Substitutions in a minibinder against a Trinickia dinghuensis surface-adhesin protein E-like domain-containing protein

Target sequence: MCASREAVRILQVLRNLLVMMAVITSTSRAYGADWLLAYKDRDGQTDYDRATMVRTGSIVKVWTRTDFMPPKRVAGFRELIGRMVTREIVDCSSRTPATGQETLFDGHLQAVFTWDGDPVFREVSPDSNGAALVMLMCD

Starting binder: MTREERALIERAKKFNKDVTRDMSKEELRERIRAVKRDIERDERDGDDGDNSAYRRLQERFLALYEAALYVRELED

A model of the two together, with the target as the first chain:
């Protein structure tokens, strides 16, 4: 029931989450976002928010932001996707990341989709983007 | 079936309610084929999947669409 209501109202949820995310990313206030470069690839740039990083034992949770340059086609969306904001969880004991919640934004930074995922820790290849994130969070 | 696959199926049920609910199974199959074609094209164009945030996003959505189809077939 609650999950269905949340799921059915995707545009309403995206609008509410957009306001929350826009406040975090656009304000640069005390205790606000502090975006530092994590890595670049051929499709864009990913930063992490040092200000919201949380360490609990071997678990590190952090927001990341990926800007696609240029914006990218994602099957299922009429809009091109210009930015992705994800909750990443890293288990430093196993050195594996997991992706939690993610929000997709179009080329005008309007949120078009948000998803509360169920994070699953995955092994990452050496010298991959995932390995770079693990190194930044755990080393 | 692994623990990770079970978790993905639960996420797919939510995804079905939100996004794919009004798609027929054949439309869903066509969407899956389209995502696979895009990934294959990008691989031919030299995309290094392990170093591409876009590829990871495409692969997450492919897995969600495939799991959504699987859930639909279980409910038949």

The site spans target strands bearing Phe68, Met84, Leu104, Phe113 and Trp115, bordered by loops around Asp43, Ala75 and Ser125. The 76-residue binder meets it mainly through helix 3 and the preceding loop. All complexes here are models, and every binding outcome is predicted from them rather than measured.

The first mutant is R11H/F61A. Binder Arg11 lies against target Trp115 and Asp118, and binder Phe61 against target Phe77, Leu104 and Phe113. The modelled interaction gets weaker. The pose shifts, His11 has no steady partner, and Ala61 only grazes the hydrophobic patch, probably being too small to fill it.

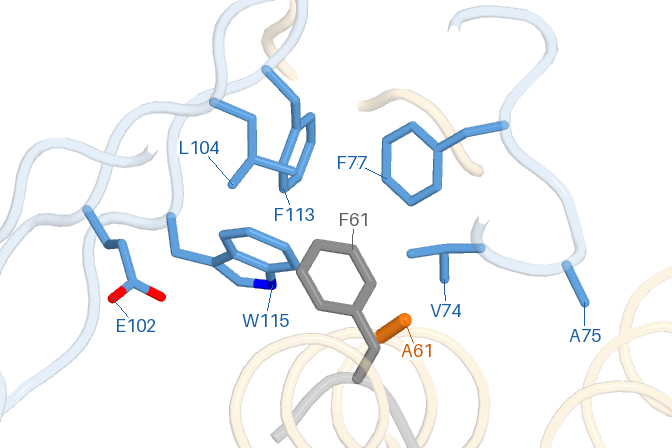
F61A near target Phe77, Leu104 and Phe113, with the old side chain gray, the new one orange and target residues blue. Dashes in these pictures mark polar contacts in a single prediction; the text follows the consensus of the predictions, so the two can differ.

R11F/Y54D replaces binder Arg11 along with Tyr54, which contacts target Asp43, Phe68, Lys72 and Arg73 and hydrogen-bonds to the Arg73 backbone. This mutant is predicted to bind worse. In a shifted pose, Phe11 reaches target Phe113 and Trp115, but Asp54 loses the Arg73 bond and sits near Asp43, where like charges may repel.

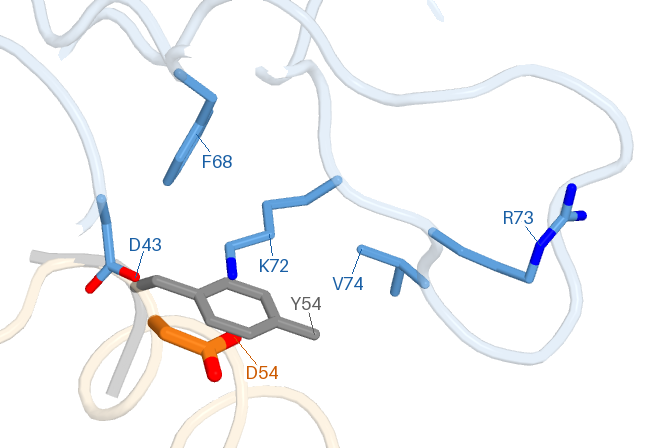
Y54D beside target Asp43, Lys72 and Arg73.

A7M/N51R changes binder Ala7, which skims target Asp118, and binder Asn51, which hydrogen-bonds to the target Asn129 backbone. Predicted affinity is about the same, so the starting design remains the current lead. Met7 rests against Asp118 while Arg51 makes only glancing contacts, and the gain and loss may cancel.

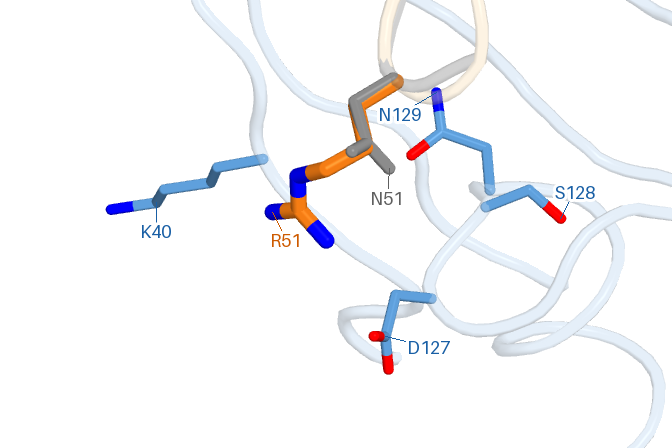
N51R near target Asp127, Ser128 and Asn129.

A7E/Y54F/L57Q alters binder Ala7, Tyr54 and Leu57, the last nestled among target Phe68, Met84 and Leu104. The calculation strongly disfavors it. Glu7 finds no lasting contact, and Phe54 keeps the ring packing without the bond to target Arg73. Gln57 hydrogen-bonds to target Glu102 but leaves Phe68 and Leu104. Both the missing hydroxyl and an amide in a greasy pocket are plausible costs.

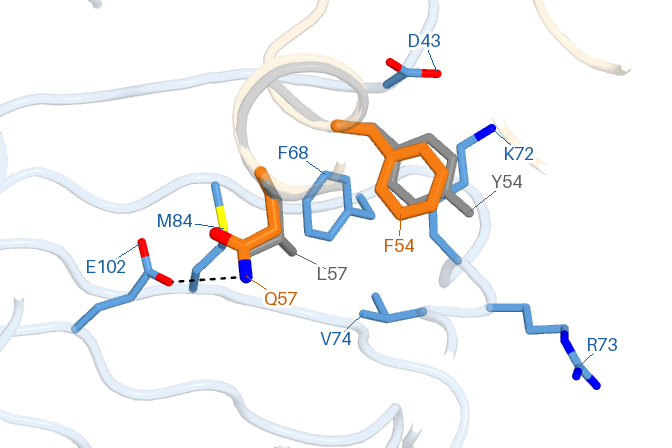
Y54F and L57Q with target Phe68, Arg73, Met84 and Glu102.

R31F/F61M substitutes binder Arg31, which leans from helix 2 onto target Ala75 and Gly76, and binder Phe61 on the hydrophobic patch. The modelled interaction gets stronger, and this becomes the current lead. Phe31 keeps the same partners, while Met61 contacts target Phe77 and Trp115. A ring may cover the small loop residues better, and flexible methionine may fit between aromatics, but neither substitution is tested alone.

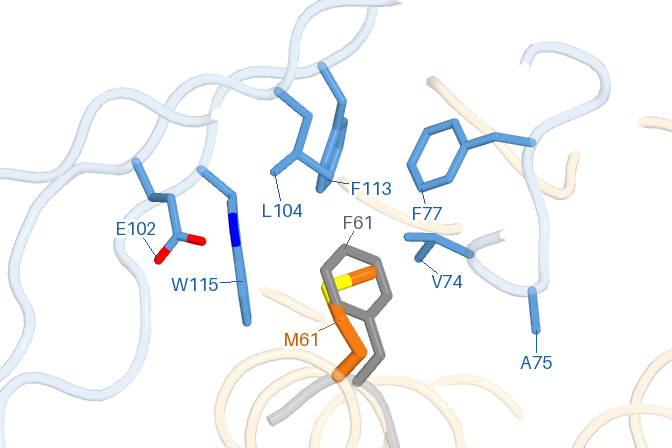
F61M among target Phe77, Phe113 and Trp115.

A53K/Y54H/R55I changes the start of binder helix 3. The Ala53 backbone bonds to target Asp41 and Asp43, Tyr54 bridges target Asp43 and Arg73, and Arg55 hardly reaches Asp43. The substitutions are expected to reduce affinity. Lys53 forms a salt bridge with target Glu88, His54 retains the Arg73 bond, and Ile55 has no stable contact. Losing the backbone bonds to both aspartates may outweigh the new bridge.

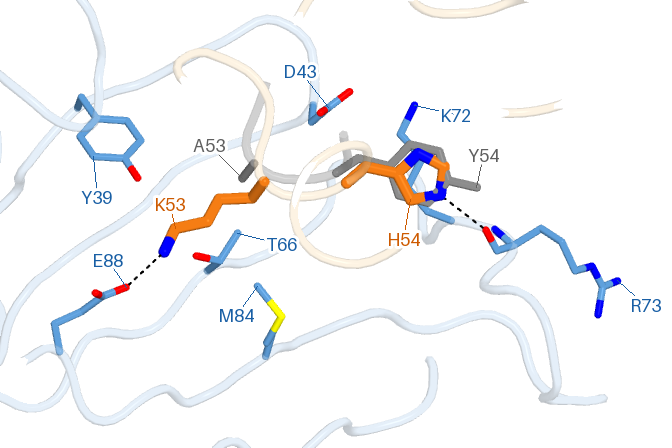
A53K and Y54H with target Asp43, Arg73 and Glu88.

In D47W/N51K/R60F, the outgoing binder residues Asp47 and Arg60 form salt bridges with target Arg42 and Glu102, respectively, while Asn51 lies loosely near target Asp127. The mutant is disfavored by the calculation. Trp47 lies against Arg42, Lys51 against Asp127, and Phe60 against target Glu102, Leu104 and Trp115. Both bridges disappear, as do backbone bonds to target Asp43, suggesting that the bulky rings disturb the fit.

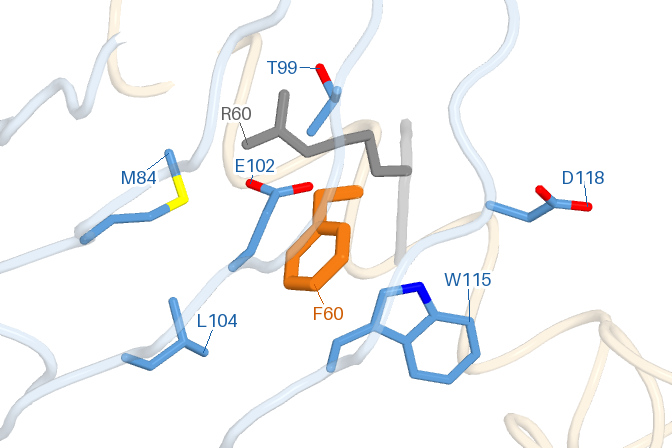
R60F near target Glu102, Leu104 and Trp115.

R11H/Y54R/R60L replaces binder Arg11, now only brushing the target near Asp116, together with Tyr54 and Arg60, the partners of target Arg73 and Glu102. Predicted binding is worse. The binder shifts, and His11 and Leu60 both touch target Trp115. Arg54 loses the Arg73 bond and approaches target Lys72, a likely source of repulsion.

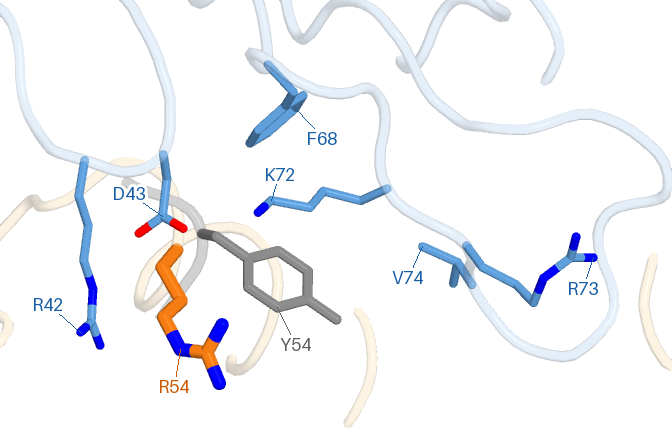
Y54R beside target Asp43, Lys72 and Arg73.

R11Q/L57H/L64V changes the binder's peripheral Arg11, its pocket residue Leu57, and Leu64, which covers target Phe113 and Trp115. The modelled interaction gets much weaker. The pose moves, and neither Gln11 nor Val64 holds a contact. His57 bonds to target Glu102 and gives up Phe68, as glutamine does, suggesting again that this pocket prefers a nonpolar side chain.

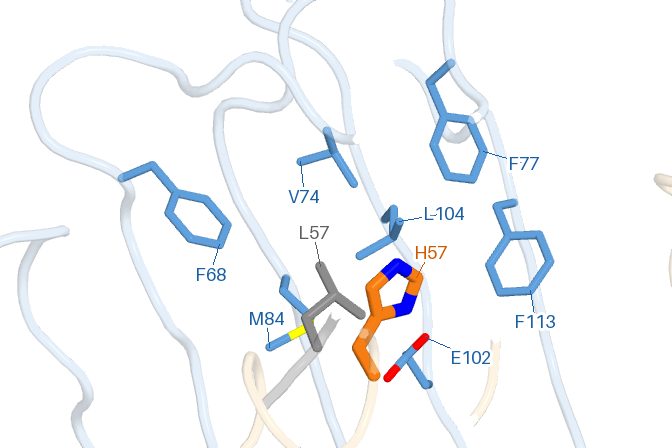
L57H among target Phe68, Met84, Glu102 and Leu104.

D50E/R60V/L64A involves binder Asp50, hydrogen-bonded to target Ser125 and Asn129, plus binder Arg60 and Leu64, both touching target Trp115. It is predicted to bind better and becomes the current lead, retaining R31F/F61M. Glu50 adds a bond to the Ser125 backbone. Val60 contacts target Glu102 and Trp115 without a salt bridge, and Ala64 still meets Phe113 and Trp115. As the pose shifts, binder Asn51 gains a bond to the target Asp127 backbone. Smaller helix residues may allow closer seating while glutamate reaches farther, though their contributions cannot be separated.

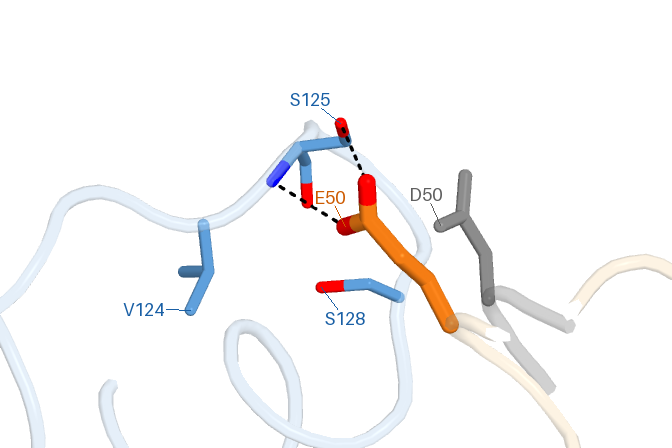
D50E near target Val124, Ser125 and Ser128.

A53P/Y54L replaces the binder pair whose backbone bonds to target Asp41 and Asp43. A large loss of affinity is expected. The binder adopts a different pose, with Pro53 scarcely engaged and Leu54 against target Lys72, Val74 and Met84. Proline lacks a backbone NH and leucine a hydroxyl, which probably undoes the local hydrogen bonding.

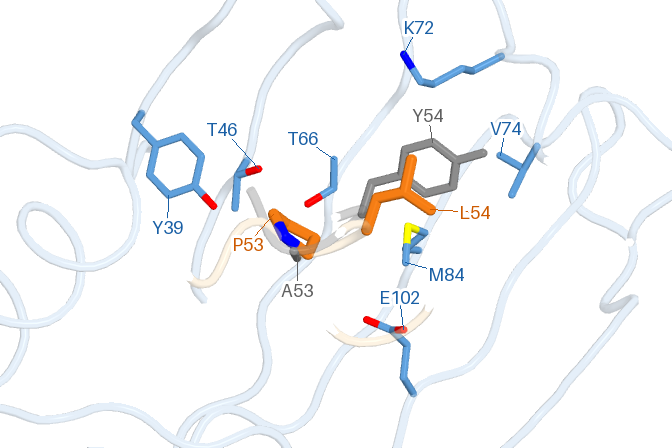
A53P and Y54L near target Lys72, Val74 and Met84, with the old binder laid onto the new pose.

A7P/Y54T changes binder Ala7, now without a steady partner, and Tyr54, still linking target Asp43 and Arg73. The calculation disfavors this pair. Pro7 stays unengaged, and Thr54 bonds to Asp43 but no longer reaches target Lys72 or Arg73. Threonine seems too short, although proline could also strain helix 1.

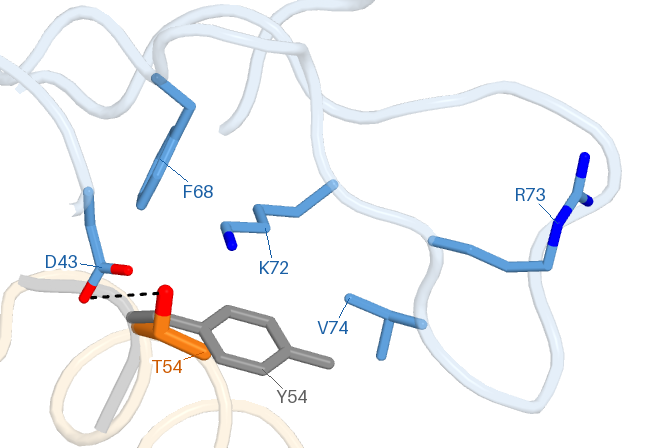
Y54T with target Asp43, Lys72 and Arg73.

K14Y/V19Q alters binder Lys14, which has no persistent contact, and Val19, which touches target Phe113. Computed binding is essentially unchanged, and the current lead stays. Tyr14 remains free, and Gln19 skims target Val112 and Phe113. New contacts appear near the binder's amino terminus without evident benefit.

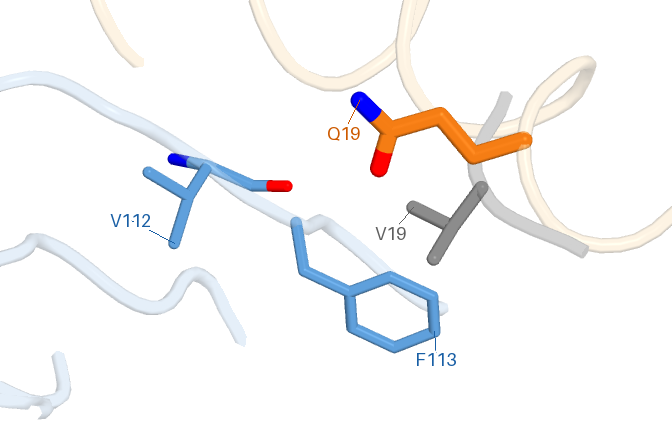
V19Q beside target Val112 and Phe113.

K14R/N51S replaces the same free binder lysine and Asn51, now bonded to the backbones of target Asp127 and Asn129. The modelled interaction holds about level, and neither substitution is kept. Arg14 finds no regular partner and Ser51 makes only faint contact, so the asparagine's bonds appear dispensable.

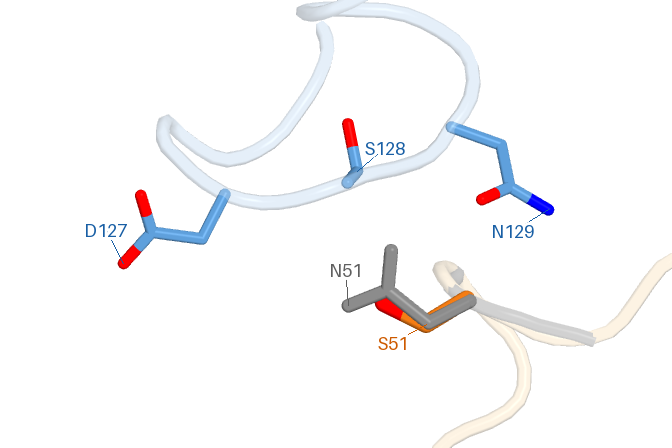
N51S near target Asp127, Ser128 and Asn129.

S52E/Y54E/A64M changes binder Ser52 and Tyr54, both bonded to target Asp43, and binder Ala64, which faces target Phe113 and Trp115. It is predicted to bind far worse. The model cannot place the binder reliably, so no contacts explain the result. Repulsion between two new glutamates and Asp43 is one possibility.

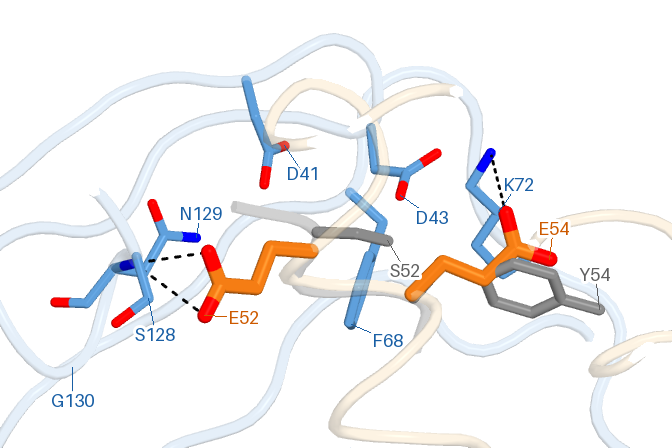
S52E and Y54E with target Asp41, Asp43 and Lys72.

E50Y/R56Q substitutes binder Glu50, bonded to target Ser125 and Asn129, and binder Arg56, which pairs with target Glu88 and contacts Met84 and Thr99. The modelled interaction gets weaker. Tyr50 trades its predecessor's hydrogen bonds for contact with target Val124, and Gln56 keeps only a hydrogen bond to Glu88. Either loss could be responsible.

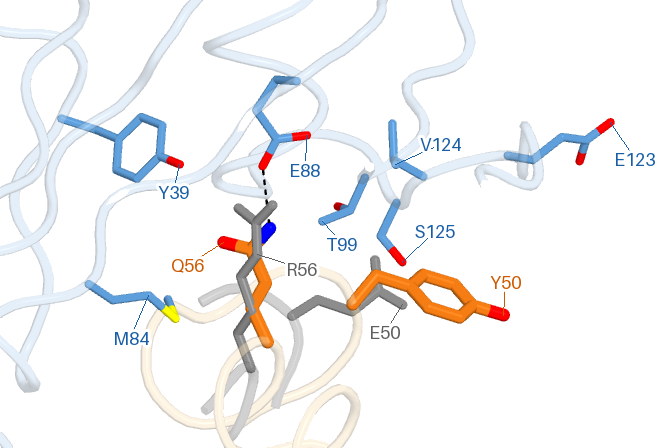
E50Y and R56Q with target Glu88, Thr99, Val124 and Ser125.

The best design overall is R31F/D50E/R60V/F61M/L64A, predicted to bind far better than the start, with a confidently modelled interface.

Final binder: MTREERALIERAKKFNKDVTRDMSKEELREFIRAVKRDIERDERDGDDGENSAYRRLQEVMLAAYEAALYVRELED

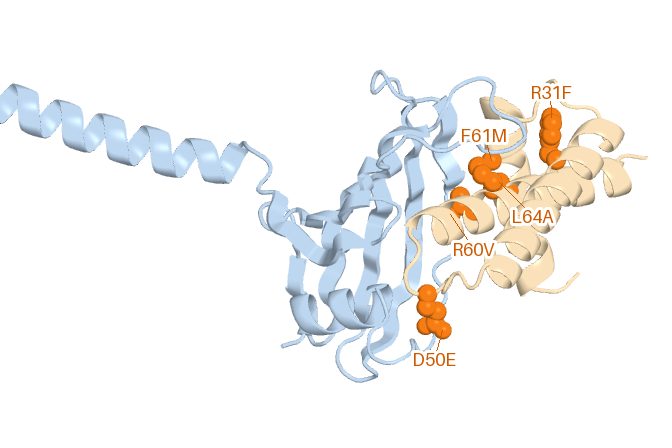
The final complex, with the target pale blue, the binder pale orange and side chains that differ from the start as orange spheres.

The predictions favor a binder with a nonpolar face on helix 3: Leu57 in the target's Phe68, Met84 and Leu104 pocket, Met61 against target Phe77, and compact Val60 and Ala64 over target Trp115. Binder Phe31 covers target Ala75 and Gly76. Around this core they favor polar anchors, with binder Glu50 at target Ser125, binder Arg56 at target Glu88, and the binder Ala53 backbone at target Asp41 and Asp43. Binder Tyr54 supplies both a ring and a hydroxyl, and every mutant replacing it is disfavored. Binder positions 14, 19 and 51 appear more tolerant.

Because the substitutions come in groups, individual preferences remain inferences. Within that limit, the calculations argue against polar residues at binder position 57, charges at 54, proline or lysine at 53, alanine at 61, and extra acidic groups beside target Asp43.